User: What is the target, and where does the binder sit?

Model: It is an Actinomycetes plasmid stabilization system protein, or possibly one domain of it. The antibody Fv covers its N-terminal strand and neighbouring helices.

User: Here are the sequences.
Target: MSWTVWTEEIPAQTVLDMPVDLRRKTANFLRALAIEAGGAINLGRKPPGDAMDDFEVRYSLEVPGEPVIIEYMIMREAKEIRVSVLVWFH
Starting Fv: VH: EVQLVESGGGLVQPGGSLRLSCAASGFTLSSYLMHWVRQAPGKGLEWVARIVPSNGDTNYADSVKGRFTISADTSKNTAYLQMNSLRAEDTAVYYCARDDFRRLQYDFDYWGQGTLVTVSS VL: DIQMTQSPSSLSASVGDRVTITCRASQDILLALAWYQQKPGKAPKLLIYSADNLESGVPSRFSGSGSGTDFTLTISSLQPEDFATYYCQQGYDYPITFGQGTKVEIK

In silico complex, binder last:
Amino acid sequence: MSWTVWTEEIPAQTVLDMPVDLRRKTANFLRALAIEAGGAINLGRKPPGDAMDDFEVRYSLEVPGEPVIIEYMIMREAKEIRVSVLVWFH
Amino acid sequence: EVQLVESGGGLVQPGGSLRLSCAASGFTLSSYLMHWVRQAPGKGLEWVARIVPSNGDTNYADSVKGRFTISADTSKNTAYLQMNSLRAEDTAVYYCARDDFRRLQYDFDYWGQGTLVTVSS
Amino acid sequence: DIQMTQSPSSLSASVGDRVTITCRASQDILLALAWYQQKPGKAPKLLIYSADNLESGVPSRFSGSGSGTDFTLTISSLQPEDFATYYCQQGYDYPITFGQGTKVEIK
């Protein structure tokens, strides 16, 4: 089962409120992030971003070249990243 | 219980207009994306239009652009498709469908029963 | 636009058969593929999302696989209620597009 992304309600609404170009870039980045994080976990490597806790479950990173910061959680059993925070500076 | 109920289909002559309604229950329309998908008799599925009810953003298939308008009234929890300048090739069953954008892809987890639009002389 | 090509257009099978339907995208769509089942006179029903994730309430005999451009829907042991038309659909970018459908008929 391939790794997927799930966004919490507020992050999802933030993406929907973006201009069309930024919305597409952000959604594509998050889809690719799920695949990359899953690959890292499968290889026993650190997922993308900066660890935000001692349990290495929560990570933060910036969408490259865009005014968007993301926090996500690793959900190993579900093979899912969960986007809990998304901030769009505008 | 999630339900979508389409209405407003019927027989219309070429060049005519119809307004389809999609009444939603069991969920709040403004928390989802809403789509119209049509199916001509004996044919496959064709995506028609999408609206983001929370902000009014829309997108249309080229085959209907400029003739159809998708809209939503969140206070009535209802989406609409205004179809103008109808052509014979617009004859189809029209479905409304719900898209939970939290998966960050466009897929349709709930569909209505469909409403038939027939465009003929 | 992203074109979705299904194969075969139709097939005949018996109850208990393993059925495989393929779908090819004209460009890389990562995992943004859904499968739908449609019975005559009814709306489509979502079976699989994100290429291989089973929608809630869908029997486990249905499975999806693939990524990128080549995707497969498998029914491991065909049941009488599975005779229907199946559609793939890319959810990667607008316009949203479907395959032409695969009709599964009783042999």

Model: Numbering is sequential along each chain. HC and LC mark the antibody's heavy and light chains; unmarked residues are the target's. Every structure and binding effect here is a computational prediction, not a measurement. Each mutant is compared with the parent, the best design so far.

User: Is binding better after HC p.Leu33Ser and HC p.Arg102Asn, or not?

Model: Not; it's predicted to be far worse. In CDR-H1, serine barely reaches Leu16, which leucine packs against. In CDR-H3, asparagine keeps the backbone hydrogen bonds to Thr7 but stops packing there. Lost nonpolar contact may be the cost, from either mutation.

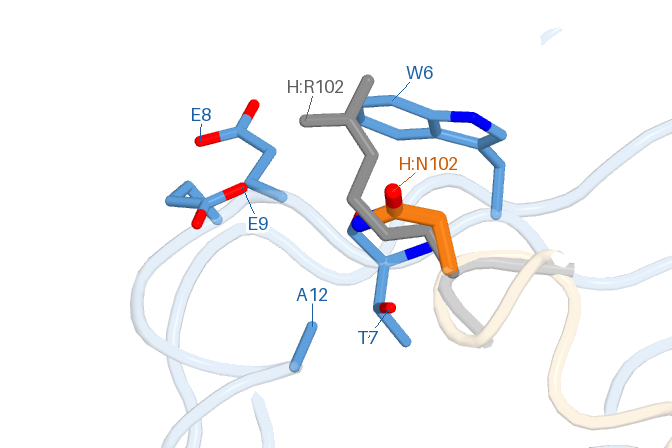
HC p.Arg102Asn near Trp6 and Thr7, with the old side chain gray, the new orange and target residues blue. The close-ups each come from a single predicted structure, whose polar contacts are dashed; the text goes by what most predictions agree on, which may be fewer bonds.

User: HC p.Phe101Ile with HC p.Tyr106Asn: keep or toss?

Model: Keep; predicted binding improves, making this the parent. HC Ile101 holds Leu16 but gives up phenylalanine's Val15 contact, while HC 106 only grazes Arg31 either way. LC Asn53 gains a hydrogen bond to the Ser2 backbone, but the contacts don't clearly explain the improvement.

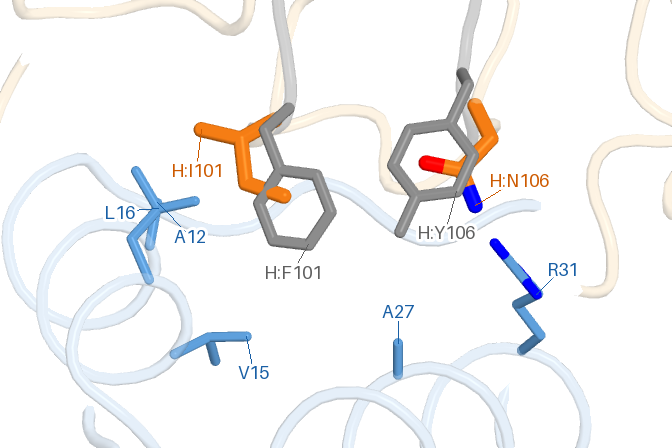
HC p.Phe101Ile and HC p.Tyr106Asn near Val15, Leu16 and Arg31.

User: Is binding preserved with HC p.Leu104Val and LC p.Ala32Ser?

Model: Preserved and improved, by prediction, so both carry forward. Valine loses Leu30 but keeps Val5, Ala27 and the backbone hydrogen bond to Arg31. CDR-L1's new serine brushes Arg31, and HC Ile101 gains Ala12. A compact side chain may seat CDR-H3 better.

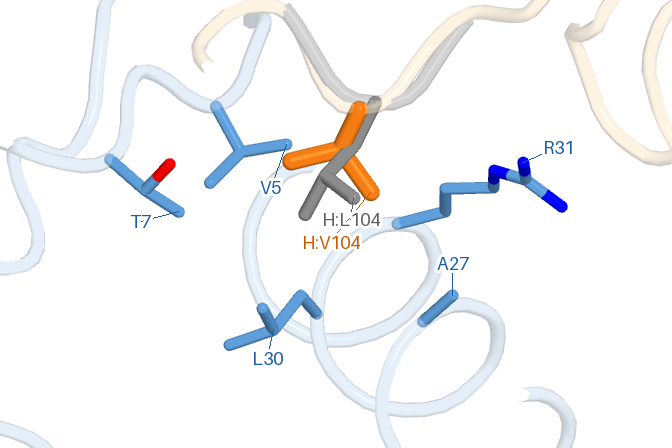
HC p.Leu104Val among Val5, Ala27, Leu30 and Arg31.

User: Would dropping the mutant with HC p.Ser54Ala and LC p.Tyr92His mean missing a better binder?

Model: No; predicted binding declines sharply. In CDR-H2, alanine lacks the hydroxyl that bonds to Gln13. In CDR-L3, histidine loses tyrosine's Asn28 packing and backbone hydrogen bond to Arg31. Either loss could matter.

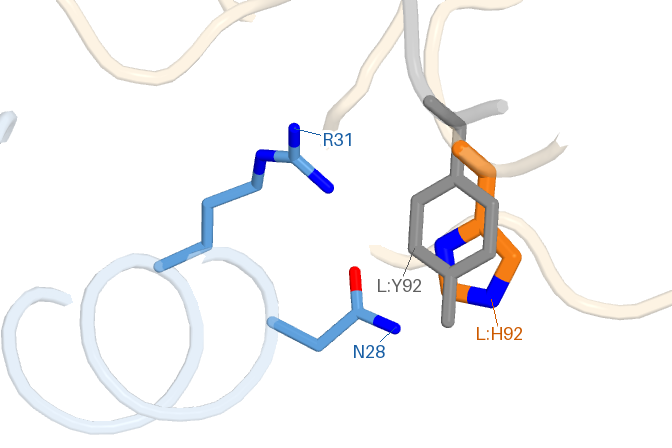
LC p.Tyr92His beside Asn28 and Arg31.

User: If we swap in HC p.Val104Tyr and LC p.Ser32Asp, does the binder hold on differently?

Model: Yes, its modelled hold is far weaker. Tyrosine trades Val5 for Thr7, Val15, Leu30 and Arg31, and aspartate forms a salt bridge with Arg31. However, the HC loses contacts with Glu9, Gln13 and Leu16, suggesting that the bulky ring displaces neighbouring loops.

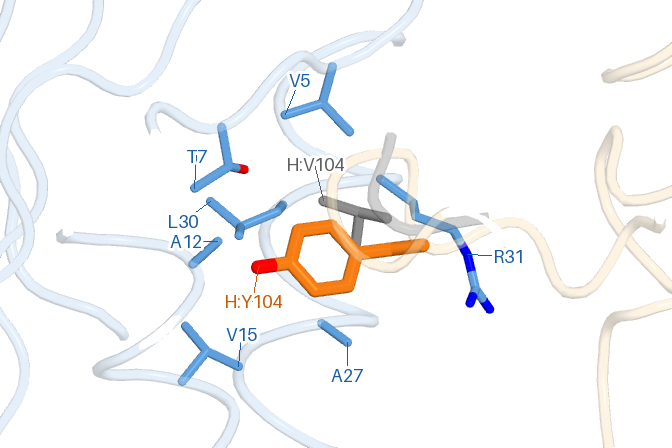
HC p.Val104Tyr among Val5, Thr7, Val15 and Leu30.

User: Do HC p.Asn55Ser and LC p.Tyr92Glu improve binding?

Model: No, the prediction is much worse. The shorter serine loses asparagine's hydrogen bonds to Asp17 and the Leu16 backbone. Glutamate pairs with Arg31's charge but gives up the backbone bond to it and the Asn28 packing. The salt bridge apparently cannot compensate.

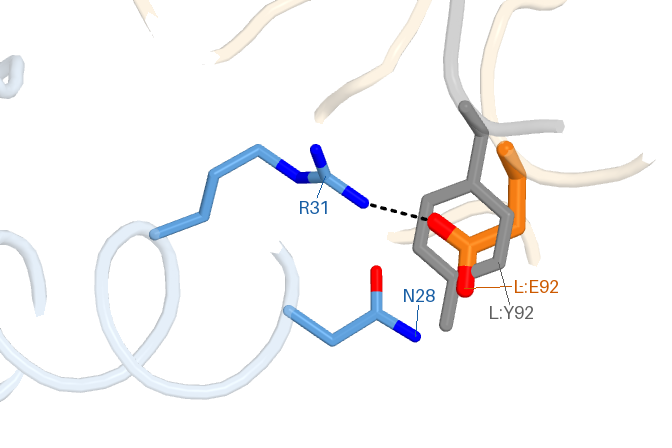
LC p.Tyr92Glu beside Asn28 and Arg31.

User: Keep or toss HC p.Asp57Pro with HC p.Arg102Gly?

Model: Toss; predicted binding is far worse, with no reliable pose to inspect. In the parent, HC Asp57 forms a salt bridge with Arg23 and HC Arg102 lies along Trp6 and Thr7. Proline removes the charge, and glycine may loosen the loop.

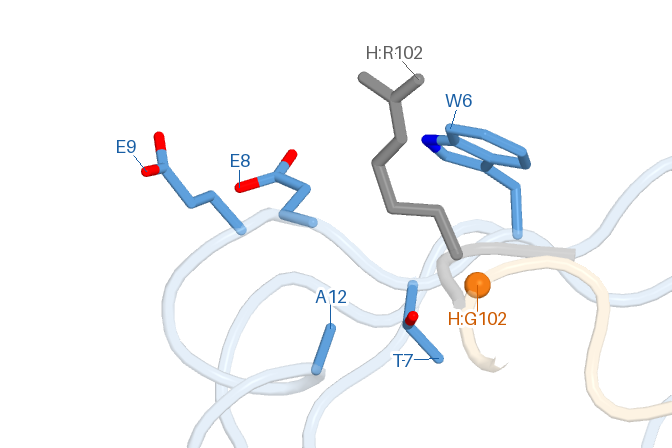
HC p.Arg102Gly near Trp6 and Thr7.

User: Does binding survive HC p.Asp57Asn and LC p.Asp52Arg?

Model: It's predicted to be greatly reduced. Neutral asparagine loses the Arg23 salt bridge. In CDR-L2, arginine still touches Ser2 but loses aspartate's hydrogen bonds there and its Met1 packing. Both acids look useful, though neither is changed alone.

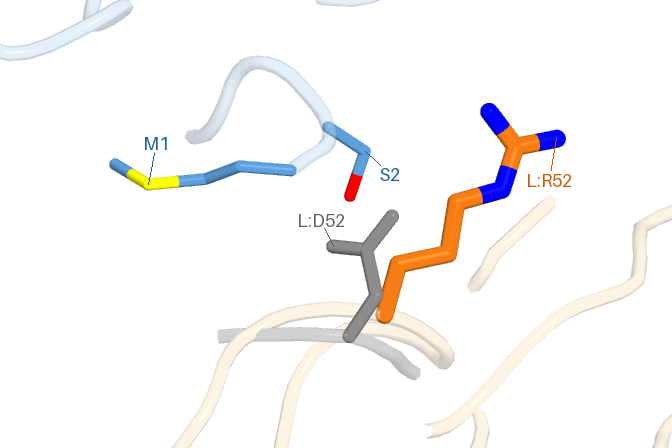
LC p.Asp52Arg beside Met1 and Ser2.

User: I'm tempted to skip HC p.Asp100Gly with LC p.Gly91Pro. Would I miss a better binder?

Model: No; predicted binding falls steeply, and the pose is uncertain. In the parent, HC Asp100 hardly reaches Trp6, while LC Gly91's backbone bonds to Arg31. Glycine adds flexibility and proline restricts it, so either could upset loop shape.

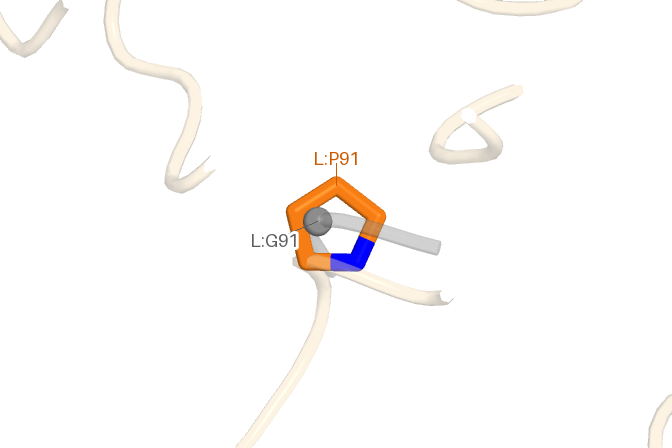
LC p.Gly91Pro, with no target residue close enough to draw.

User: Do HC p.Gln105Ile and LC p.Ser32Ala change the hold?

Model: Yes, it's predicted to weaken greatly. HC 105 only skims Arg31 before and after, and reverting LC 32 removes a faint Arg31 contact. LC Asn53 loses its Ser2 bond, but such small changes don't account for the drop.

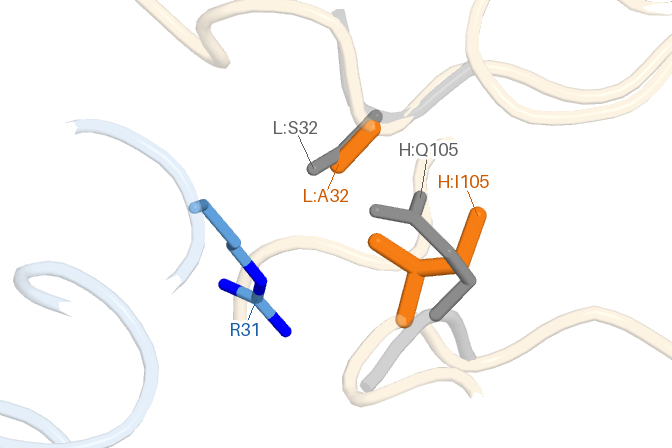
HC p.Gln105Ile and LC p.Ser32Ala near Arg31.

User: Is binding better with HC p.Ser54Arg and LC p.Asn53Gly?

Model: No, it's computed to be far worse. Arginine packs on Gln13 and Leu16 and forms a salt bridge with Asp17, but serine's Gln13 hydrogen bond disappears, as does HC Asn55's to Asp17. Glycine abandons Met1 and Ser2. Those losses seem to outweigh the gains.

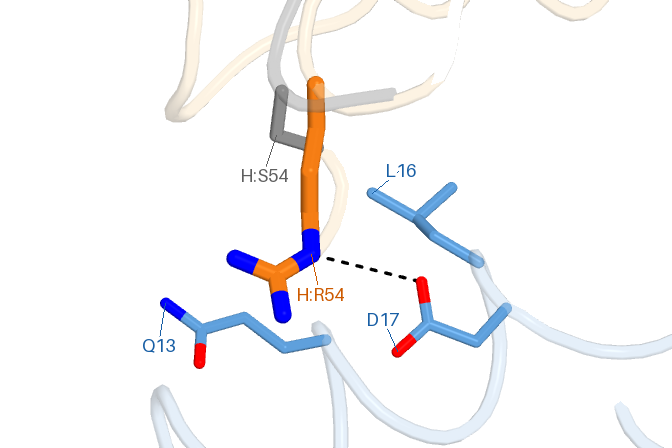
HC p.Ser54Arg near Gln13, Leu16 and Asp17.

User: LC p.Leu31Ile plus LC p.Ser32Asp: keep or toss?

Model: Toss; predicted binding worsens. Isoleucine packs on Ser2 instead of leucine's hydrophobic partner, Ile35. Aspartate again pairs with Arg31, while HC Val104 loses its backbone bond to that residue. How Arg31 is held may matter more than matching its charge.

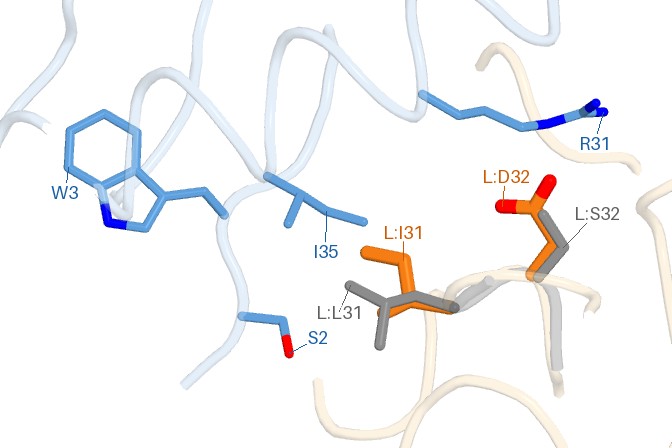
LC p.Leu31Ile and LC p.Ser32Asp near Ser2, Arg31 and Ile35.

User: Is binding preserved with HC p.Asn55Thr and LC p.Asp93Ala?

Model: No, it's much reduced in the prediction. Threonine touches Asp17 but loses the hydrogen bonds to it and Leu16, probably lacking the amide's reach. Alanine removes CDR-L3's salt bridge with Arg24. Either could be responsible.

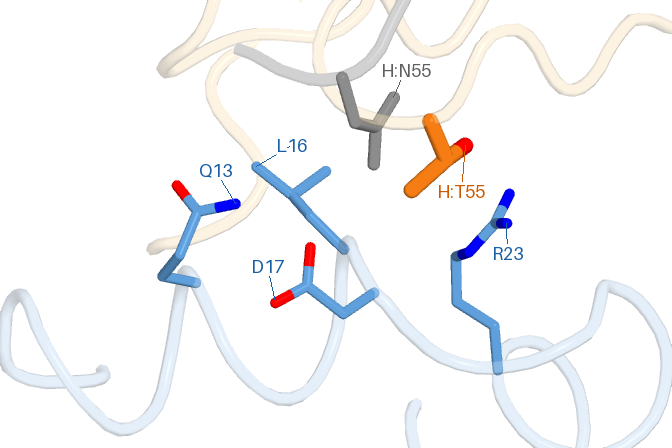
HC p.Asn55Thr near Leu16 and Asp17.

User: If I drop HC p.Arg103Lys with HC p.Asn106Tyr, do I miss a better binder?

Model: Yes; it's predicted to bind better and becomes the parent. Lysine packs on Trp6 as arginine does, and the restored tyrosine barely meets Arg31. The benefit may be indirect: HC Arg102 gains Glu8, HC Val104 gains Leu30 and LC Leu30 gains Arg31, although LC Asn53's Ser2 bond goes.

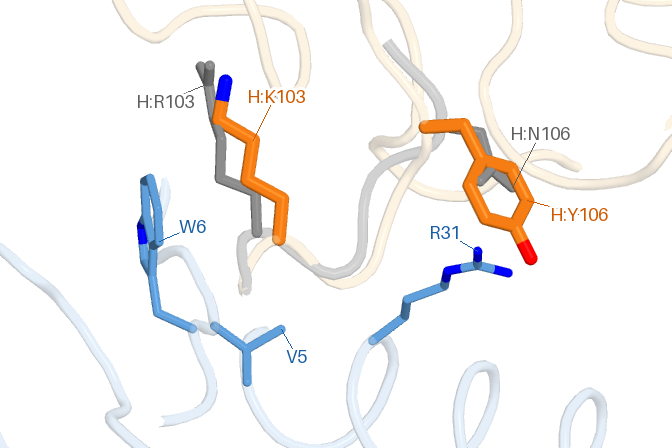
HC p.Arg103Lys and HC p.Asn106Tyr near Trp6 and Arg31.

User: Does swapping in HC p.Ile101Leu and HC p.Arg102Tyr alter the hold?

Model: Yes, the modelled hold is much poorer. Leucine loses Gln13. Tyrosine keeps the Thr7 backbone pairing but trades Trp6 for Ala12, and removes a positive charge that may suit Glu8 and Glu9. CDR-H1 also loses contacts with Glu9, Gln13 and Leu16.

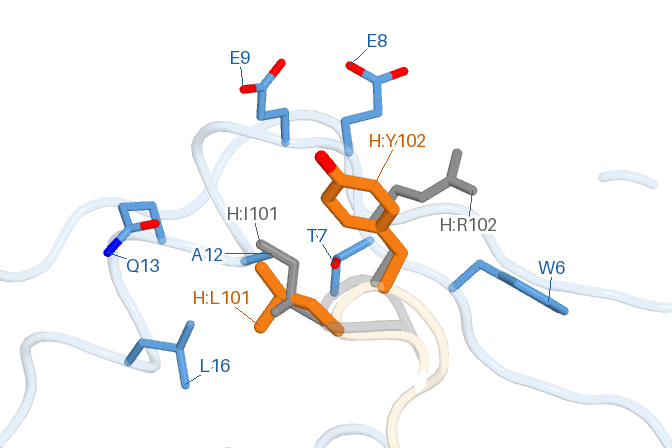
HC p.Ile101Leu and HC p.Arg102Tyr near Trp6, Glu8, Glu9 and Gln13.

User: Which design comes out best?

Model: The one carrying HC p.Phe101Ile, HC p.Arg103Lys, HC p.Leu104Val and LC p.Ala32Ser. Its predicted binding is far better than the starting Fv's, with a confidently modelled interface.
Final Fv: VH: EVQLVESGGGLVQPGGSLRLSCAASGFTLSSYLMHWVRQAPGKGLEWVARIVPSNGDTNYADSVKGRFTISADTSKNTAYLQMNSLRAEDTAVYYCARDDIRKVQYDFDYWGQGTLVTVSS VL: DIQMTQSPSSLSASVGDRVTITCRASQDILLSLAWYQQKPGKAPKLLIYSADNLESGVPSRFSGSGSGTDFTLTISSLQPEDFATYYCQQGYDYPITFGQGTKVEIK

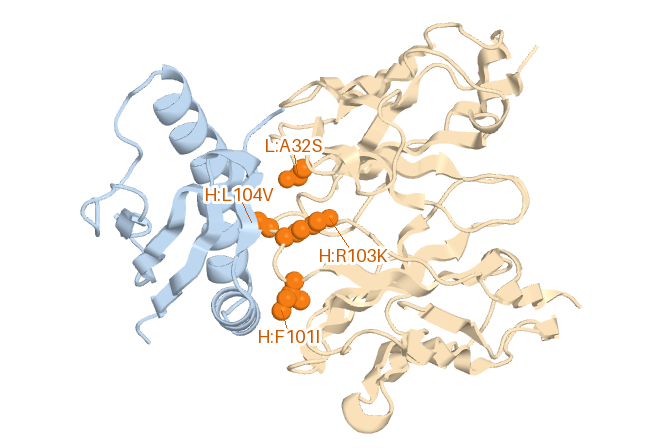
The final complex, target pale blue and binder pale orange, with changed side chains as orange spheres.

User: So what does this target want?

Model: The predictions favor compact hydrophobic side chains in CDR-H3: HC Ile101 against Ala12 and Leu16, and HC Val104 against Val5, Ala27 and Leu30. Between them, long basic HC Arg102 and HC Lys103 lie on Trp6, with the arginine's backbone pairing with Thr7. HC Leu33 covers Leu16, and LC Leu31 covers Ile35.

Around that core, they favor short hydrogen-bonding side chains: HC Ser54 for Gln13, HC Asn55 for Leu16's backbone and Asp17, and LC Asp52 for Ser2. Acidic HC Asp57 and LC Asp93 meet Arg23 and Arg24, while backbone bonds from HC Val104, LC Gly91 and LC Tyr92 hold Arg31.

They argue against a bulky ring at HC 104, new glycines or prolines in these loops, and trading established hydrogen bonds for new salt bridges. Since every mutant carries two mutations, each single-position preference remains an inference.